# Fitting a minibinder to a viral histone-like protein

A phenylalanine on a β-strand was the landmark of this site, with both helices of the starting minibinder resting against it. The target was a viral histone-like protein from bacteria, and the binder had 67 residues.

Target sequence: MKYKLVQKANPQDKSKKWYANAVNAGTVSQRAVAKNIAEKSSLTVGDIANVIENLLEEMPKELIEGKSVKLGDFGTFRLSLSSEGVGNEKDFNATKIKGAKVIFTPGVALKKALSDIKYERE

Starting binder: SSEEREELEELKDEALSRLVPILAEVMEENEEEEEDEDEYEVSEETFRTLAALAAAPILASEALASS

Here is the predicted structure of the unmutated complex.
Amino acid sequence: MKYKLVQKANPQDKSKKWYANAVNAGTVSQRAVAKNIAEKSSLTVGDIANVIENLLEEMPKELIEGKSVKLGDFGTFRLSLSSEGVGNEKDFNATKIKGAKVIFTPGVALKKALSDIKYERE
Amino acid sequence: SSEEREELEELKDEALSRLVPILAEVMEENEEEEEDEDEYEVSEETFRTLAALAAAPILASEALASS
Repeated sequence: MKYKLVQKANPQDKSKKWYANAVNAGTVSQRAVAKNIAEKSSLTVGDIANVIENLLEEMPKELIEGKSVKLGDFGTFRLSLSSEGVGNEKDFNATKIKGAKVIFTPGVALKKALSDIKYERE
Repeated sequence: SSEEREELEELKDEALSRLVPILAEVMEENEEEEEDEDEYEVSEETFRTLAALAAAPILASEALASS
């Protein structure tokens, strides 16, 4: 992973320290992911892309039902609600719910990969 | 065959290497707003990318194991 240095000043004593920030290497499309993976397997790009499309269609249906979706050792997805608060329980109604947010919990394989990161200065 | 299993391990490593920078950015964004937790809010686009990256090698693994 590439990183860059950013200097931040402490407002109290005006000392400056250097910190590392991740360098965004770009964005990878779903189709590009399928192509790269297909090149390393006996599956075609079309097969992988089709399965991915169906998975991405089905996962929201399970999440909306309040279920968690676990993808092996990579991680788990669930919804969390965002709402306005009320001072009295009887004043709460569904219109106070602003929406749902997707929450990701990394699995053991992903956590291990994070701990094994090799950093390279930009 | 042993070649197919080696290729599958490379697929898993490839998926992990692409997932790491995405998660690192998510962790950095969450850390700036709140204290670190073992759960991270992700955008819809990030959810779709993470899910696709995580699912593809798992599905390839299942296909290989059944052949």

That residue, target Phe74, lay among hydrophobic side chains from neighboring strands and helices. Between the binder's two helices, a short strand paired with the target's backbone at Val102 and Phe104.

All structures and outcomes here were computed, by modeling each complex and assessing its interface; none was measured. Each design made changes to the incumbent, the best binder up to that point.

## 1. E39K+L50Q+I58T

For E39K+L50Q+I58T, the predicted outcome was a loss of affinity. No reliable pose emerged, so only the old contacts offered clues. Binder Glu39 had formed a salt bridge with target Arg78, and Leu50, on the second helix, had lain against target Phe77 and Phe104. Ile58 had only grazed the target. A polar glutamine against aromatic rings was a plausible cost, though it was not tested alone.

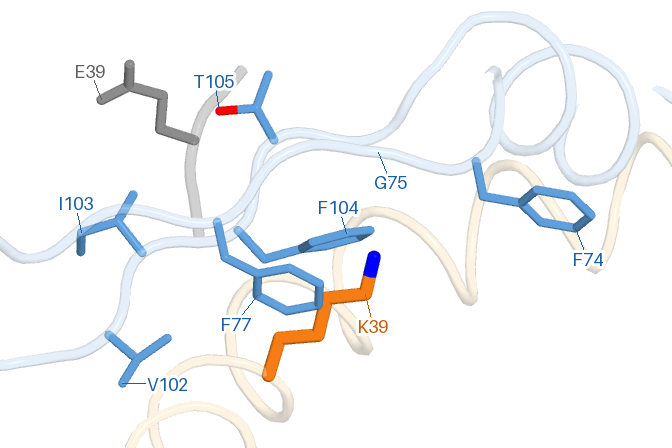
E39K laid onto the earlier pose near target Phe77, Ile103 and Phe104, with the old side chain gray, the new one orange and target residues blue. In every panel, a dashed line is a polar contact in that particular model; a bond that most other predictions lack is treated as absent in the text.

## 2. D38G+E62A

The D38G+E62A variant's predicted affinity seemed about the same as the incumbent's. Glycine in the binder's loop gave up the salt bridge to target Lys111 and merely brushed the backbone-pairing region around target Thr105. Binder position 62 had no lasting contact either way. The bridge appeared dispensable here, and the starting design stayed.

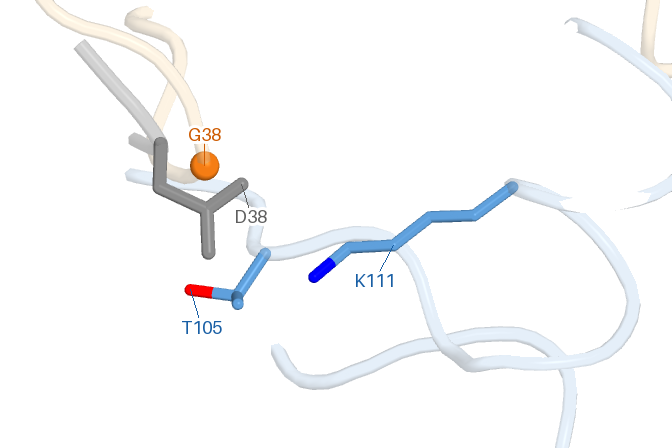
D38G beside target Thr105 and Lys111.

## 3. A24L+E41V+E62A

A24L+E41V+E62A was expected to improve binding. On the first helix, Ala24 had reached only target Met1, whereas leucine also reached Leu114 and Ile117. On the binder's strand, Val41 traded a salt bridge with target Lys101 for packing against Lys101 and Ile103; valine also suits β-strands. Ala62 still found no steady partner, so the added nonpolar contact was the likelier explanation. All three changes were carried forward.

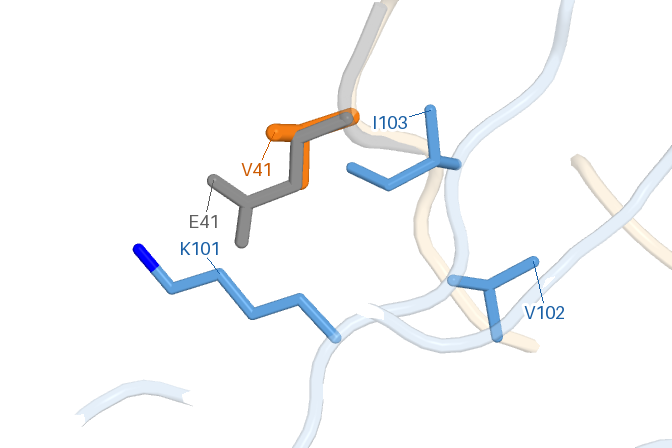
E41V with target Lys101, Val102 and Ile103.

## 4. L11F+E31Q+I58R

When L11F+E31Q+I58R was modeled, the complex was greatly destabilized, and its pose became uncertain. Binder Leu11 had packed against target Ile37 and Lys40, Ile58 had sat on target Leu71, and Glu31 had lacked a partner. A bulky ring at 11 or a charge against Leu71 could each have disrupted the fit.

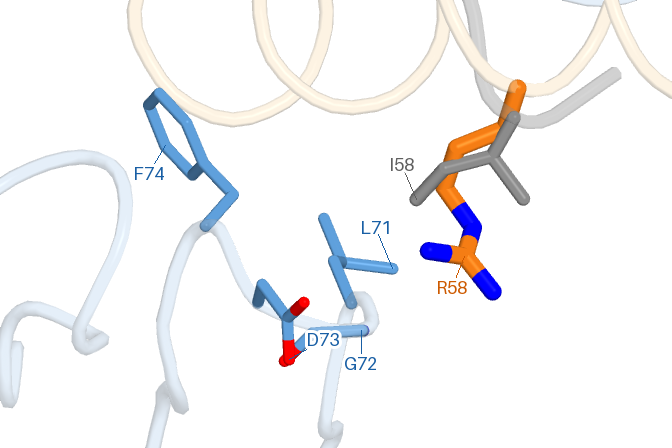
I58R near target Leu71, Asp73 and Phe74.

## 5. L16M+E28R+D38G

Judged against the incumbent, the L16M+E28R+D38G variant's predicted hold was looser. Binder Met16 kept leucine's partners, target Phe74, Ala109, Leu110 and Ala113. Arg28 settled against target Asn21, which glutamate had only skimmed, and Gly38 again lost the bridge to target Lys111. Since that loss had been tolerated in design 2, the contacts offered no clear explanation.

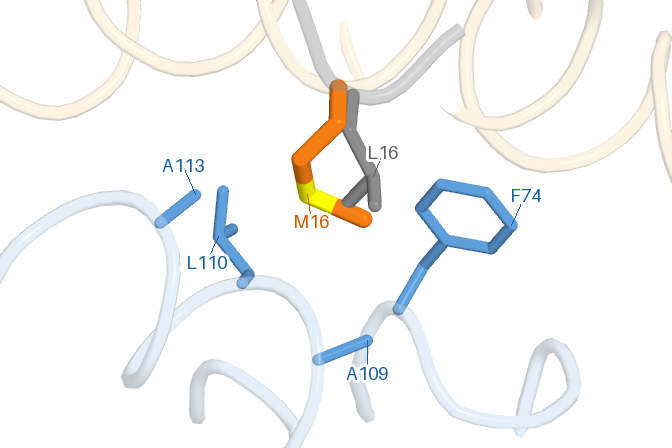
L16M among target Phe74, Ala109, Leu110 and Ala113.

## 6. V41H+L50E+L64M

The prediction for V41H+L50E+L64M was a large loss of affinity, with no dependable pose. Histidine replaced the binder valine lying on target Lys101 and Ile103, while position 64 had made no steady contact. Glutamate at 50 would have faced target Phe77 and Phe104, and burying a carboxylate is costly. Both polar replacements of Leu50 had now fared poorly, though always alongside other changes.

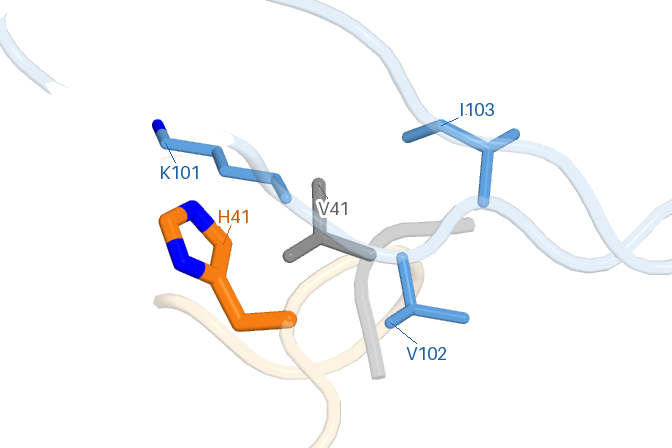
V41H with target Lys101, Val102 and Ile103.

## 7. V20M+Y40W

V20M+Y40W appeared to have far lower affinity than the incumbent in the model, which could not place it convincingly. Binder Val20 had fitted against target Ala113, Leu114 and Ile117. Tyr40 had made a backbone hydrogen bond to target Phe104 and rested on Pro106. Both replacements were larger, so crowding seemed possible at either site.

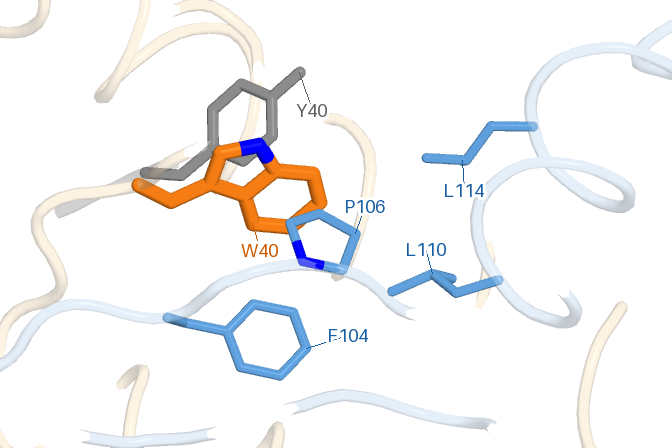
Y40W near target Phe104, Pro106, Leu110 and Leu114.

## 8. E4Q

E4Q was expected to leave binding much as it was. Neither side chain, near the start of the binder's first helix, engaged the target consistently, so the charge there probably mattered little. The change was not kept.

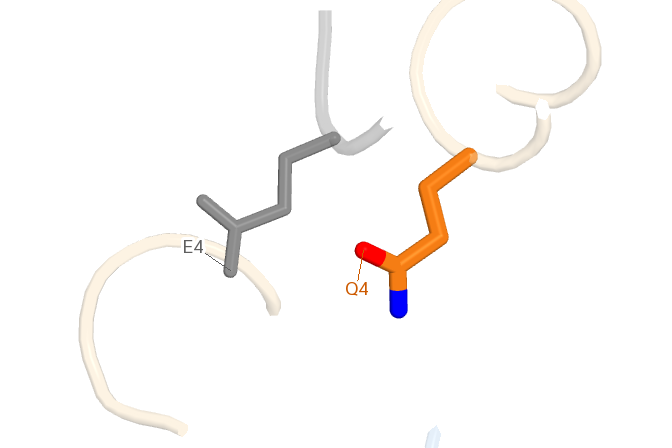
E4Q, with no target residue close enough to draw.

## 9. L53N

Modeling L53N gave a more stable complex. Leucine on the binder's second helix had packed against target Val33, which asparagine scarcely reached, while binder Leu59 gained contact with target Ile52. Shortening the side chain may have let the helix seat better. This lone change could be credited with the gain and was carried forward.

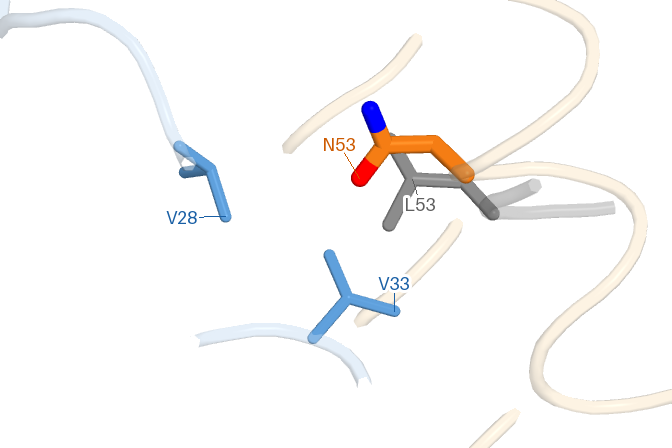
L53N near target Val28 and Val33.

## 10. L16M+L23M+P57A

L16M+L23M+P57A was predicted to hold the target less firmly than the incumbent. Both methionines kept their old partners, Met23 lying against target Phe104, Pro106, Leu110 and Leu114, and Ala57 still touched target Phe74. Elsewhere, binder Leu59 exchanged target Ile52 for Ile48, and binder Pro21 left target Met1. These shifts suggested altered seating but singled out no cause.

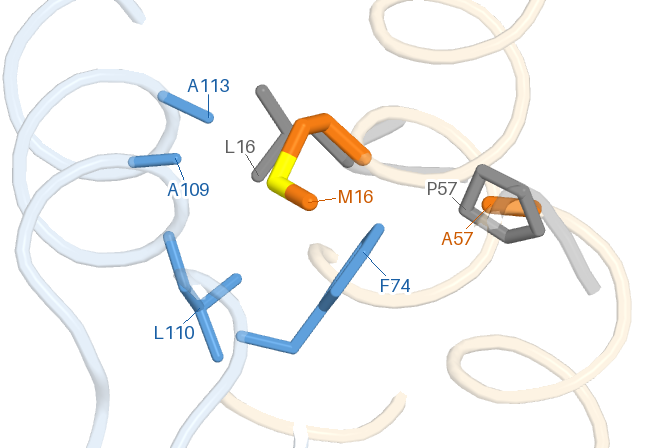
L16M and P57A with target Phe74, Ala109, Leu110 and Ala113.

## 11. A15F+E39F+A54W

For A15F+E39F+A54W, the computed outcome was a steep fall in affinity, without a trustworthy pose. Both binder alanines had touched target Phe74, and Ala54 had also met Leu71. Where a methyl group already reaches the target, there may be no room for a ring. Phenylalanine at 39 also removed the charge that had paired with target Arg78.

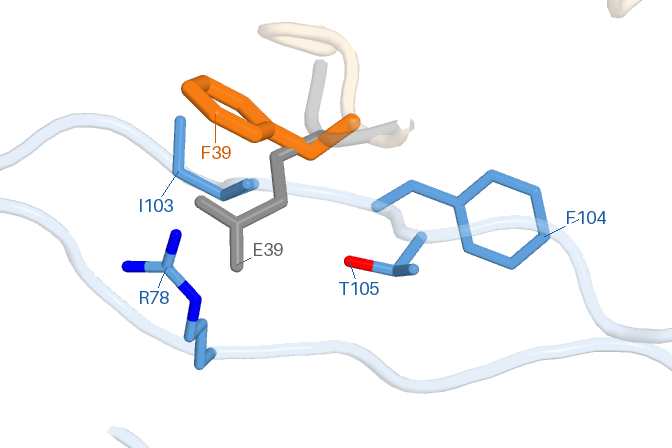
E39F near target Arg78, Ile103 and Phe104.

## 12. L23M+E39R+A55L

The modeled affinity of L23M+E39R+A55L seemed higher than the incumbent's. Binder Ala55 had hardly reached the target, but leucine packed against target Leu55 and Leu71, plausibly filling spare room. Met23 kept its partners. Arg39 still lay on target Ile103 but brought a like charge close to Arg78, an unlikely benefit in itself. Binder Glu28 gained a salt bridge to target Lys8, and binder Asp38 a hydrogen bond to target Thr105 involving the backbone. All three changes were kept.

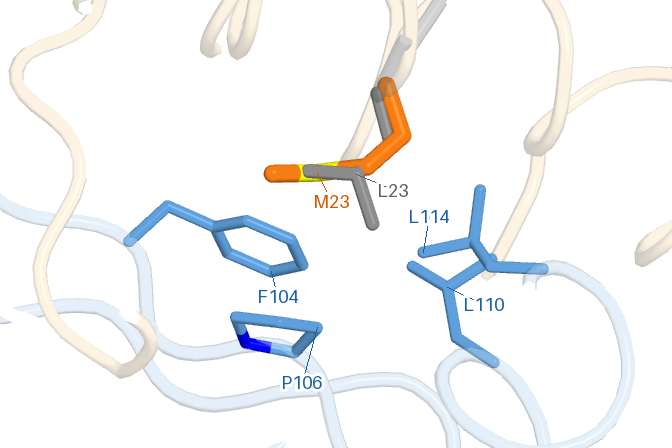
L23M among target Phe104, Pro106, Leu110 and Leu114.

## 13. E45S

E45S was expected to make little difference to binding. This position on the binder's second helix had no steady partner as glutamate or serine, and the incumbent stayed.

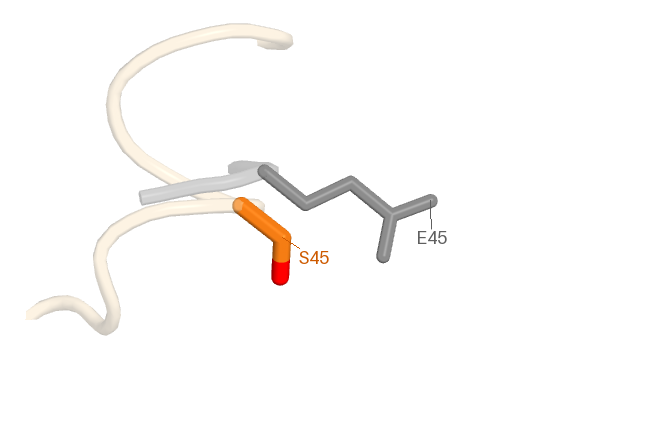
E45S, with no target residue within drawing distance.

## 14. E14Y+D38T

In the model, E14Y+D38T destabilized the complex. Binder Glu14 had no lasting contact in the incumbent, whereas tyrosine packed on target Asn36 and hydrogen-bonded to it. Binder Arg18 also gained a hydrogen bond to the backbone of target Val28. Thr38 kept the bond to target Thr105 but lost the Lys111 salt bridge. That loss may have contributed, although design 2 argued against it as a sufficient cause.

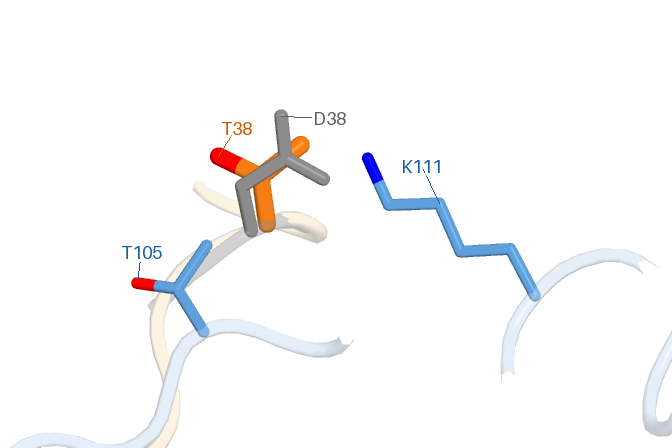
D38T beside target Thr105 and Lys111.

## 15. R18S+P57V+L59K

Against the incumbent, the predicted hold of R18S+P57V+L59K was far looser. Binder Ser18 lost arginine's contact with target Val28, while Val57 stayed on target Phe74. Lys59 abandoned leucine's partners, target Val51 and Ile52, and hydrogen-bonded to Ser41. The pose shifted, with binder Ala15 and Leu16 leaving Phe74 and Leu50 reaching it. Putting a charge in place of a hydrophobic anchor at 59 was the likeliest problem.

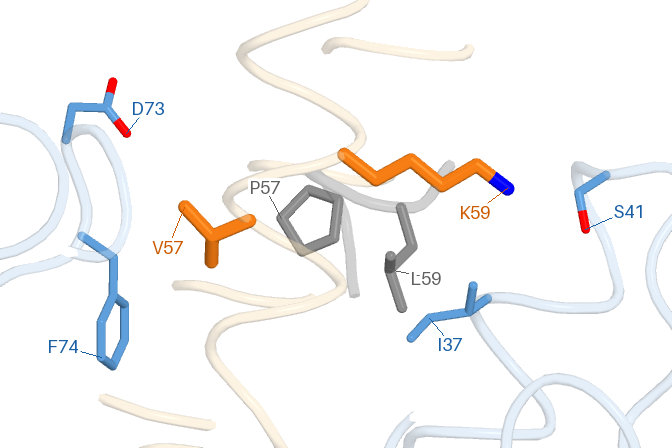
L59K and P57V with target Ile37, Ser41, Asp73 and Phe74, the old binder laid onto the new pose.

## 16. L16M+P57V

For L16M+P57V, the predicted outcome was a gain of affinity. Binder Met16 kept only target Phe74 among leucine's partners, and Val57 touched the same ring. Binder Leu11 gained target Val45 and Ile48, and binder Leu55 gained target Gln30, while contacts such as binder Ala15 on Phe74 disappeared. Replacing a mid-helix proline restores a backbone hydrogen-bond donor and may have helped the binder reseat. Yet Ala57 had not helped in design 10, and both present changes had appeared in weaker designs, so context evidently mattered. The pair was carried forward.

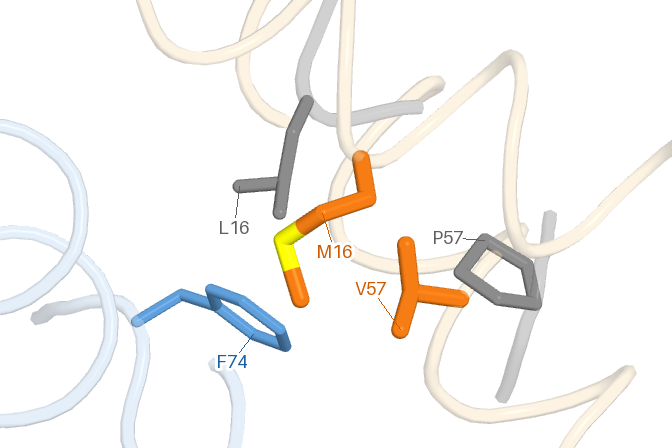
L16M and P57V at target Phe74, the old binder laid onto the new pose.

## 17. E45S+T46A+S67Q

E45S+T46A+S67Q seemed to match the incumbent in computed affinity. None of these binder positions engaged the target steadily, before or after. Binder Val42 picked up target Phe77 and binder Ala51 picked up target Met59, without evident benefit, and the changes were dropped.

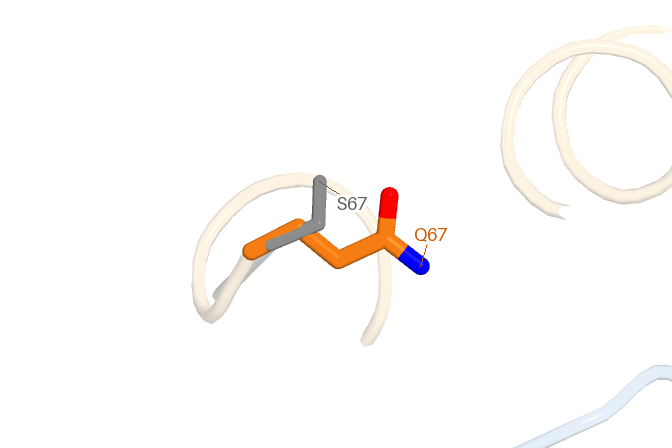
S67Q, with no target residue near enough to show.

## 18. E4Q+R39E+S66A

E4Q+R39E+S66A was expected to leave binding essentially unchanged. Binder Gln4 grazed target Thr44, and Ala66 rested on target Ala38 as serine had. Glu39 restored the salt bridge to target Arg78 but gave up arginine's hydrogen bond to Ser80. Binder Asp38 lost its bond to target Thr105, and binder Arg48 its bridge to target Glu53. Gains and losses may have cancelled, and the incumbent stood.

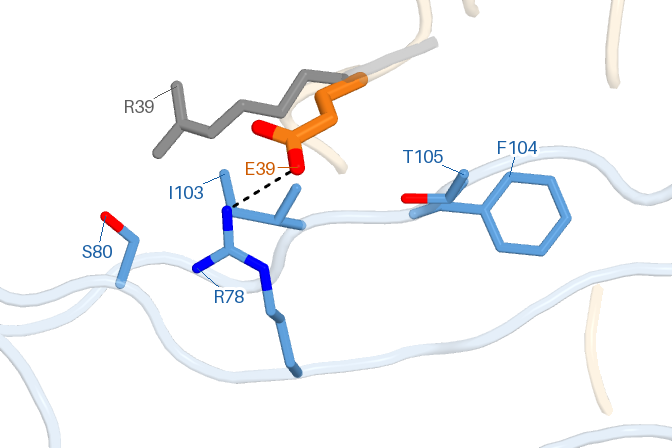
R39E with target Arg78, Ser80 and Ile103.

## What the target wants

Design 16 was the best overall, with a confidently modeled interface and far better predicted binding than the start. It carried L16M+L23M+A24L+E39R+E41V+L53N+A55L+P57V+E62A.

Final binder: SSEEREELEELKDEAMSRLVPIMLEVMEENEEEEEDEDRYVVSEETFRTLAANALAVILASAALASS

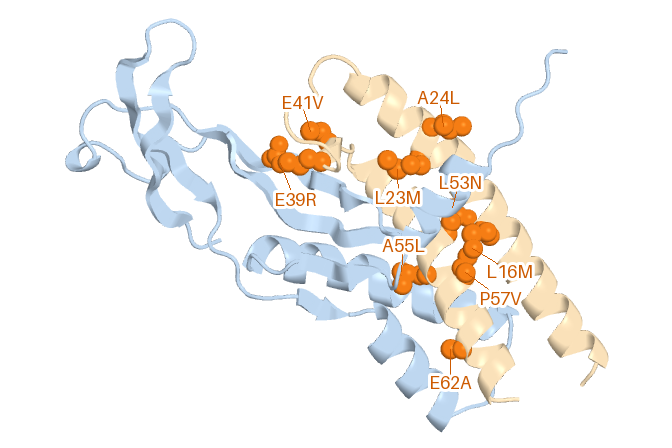
The final complex, with the target pale blue, the binder pale orange and side chains that differ from the start as orange spheres.

The predictions favored a broad hydrophobic interface. Binder Met16, Leu19, Ala54, Val57 and Ile58 surrounded target Phe74, while Val20, Met23, Leu24 and Met27 covered the target helix bearing Ala113 and Leu114. Binder Phe47 and Leu50 lay on target Phe77, and Leu11, Leu55 and Leu59 met the target helix running through Ile48 and Leu55. These positions appeared to want nonpolar side chains of fitting size, with leucine accommodated at 24 and 55. At binder position 53, asparagine was preferred to leucine.

The favored designs also kept binder Tyr40 and Val42 paired with the target's backbone, with Val41 across target Ile103. Salt bridges were less dependable guides: binder position 39 accepted glutamate or arginine, though Asp38 seemed worth retaining. Changes at binder positions 4 and 45 made little difference.

The predictions argued against polar or charged residues at binder positions 50, 58 and 59, and against extra bulk at 11, 15, 20, 40 and 54. Each of those warnings came from combined changes, so they remained inferences about the individual positions.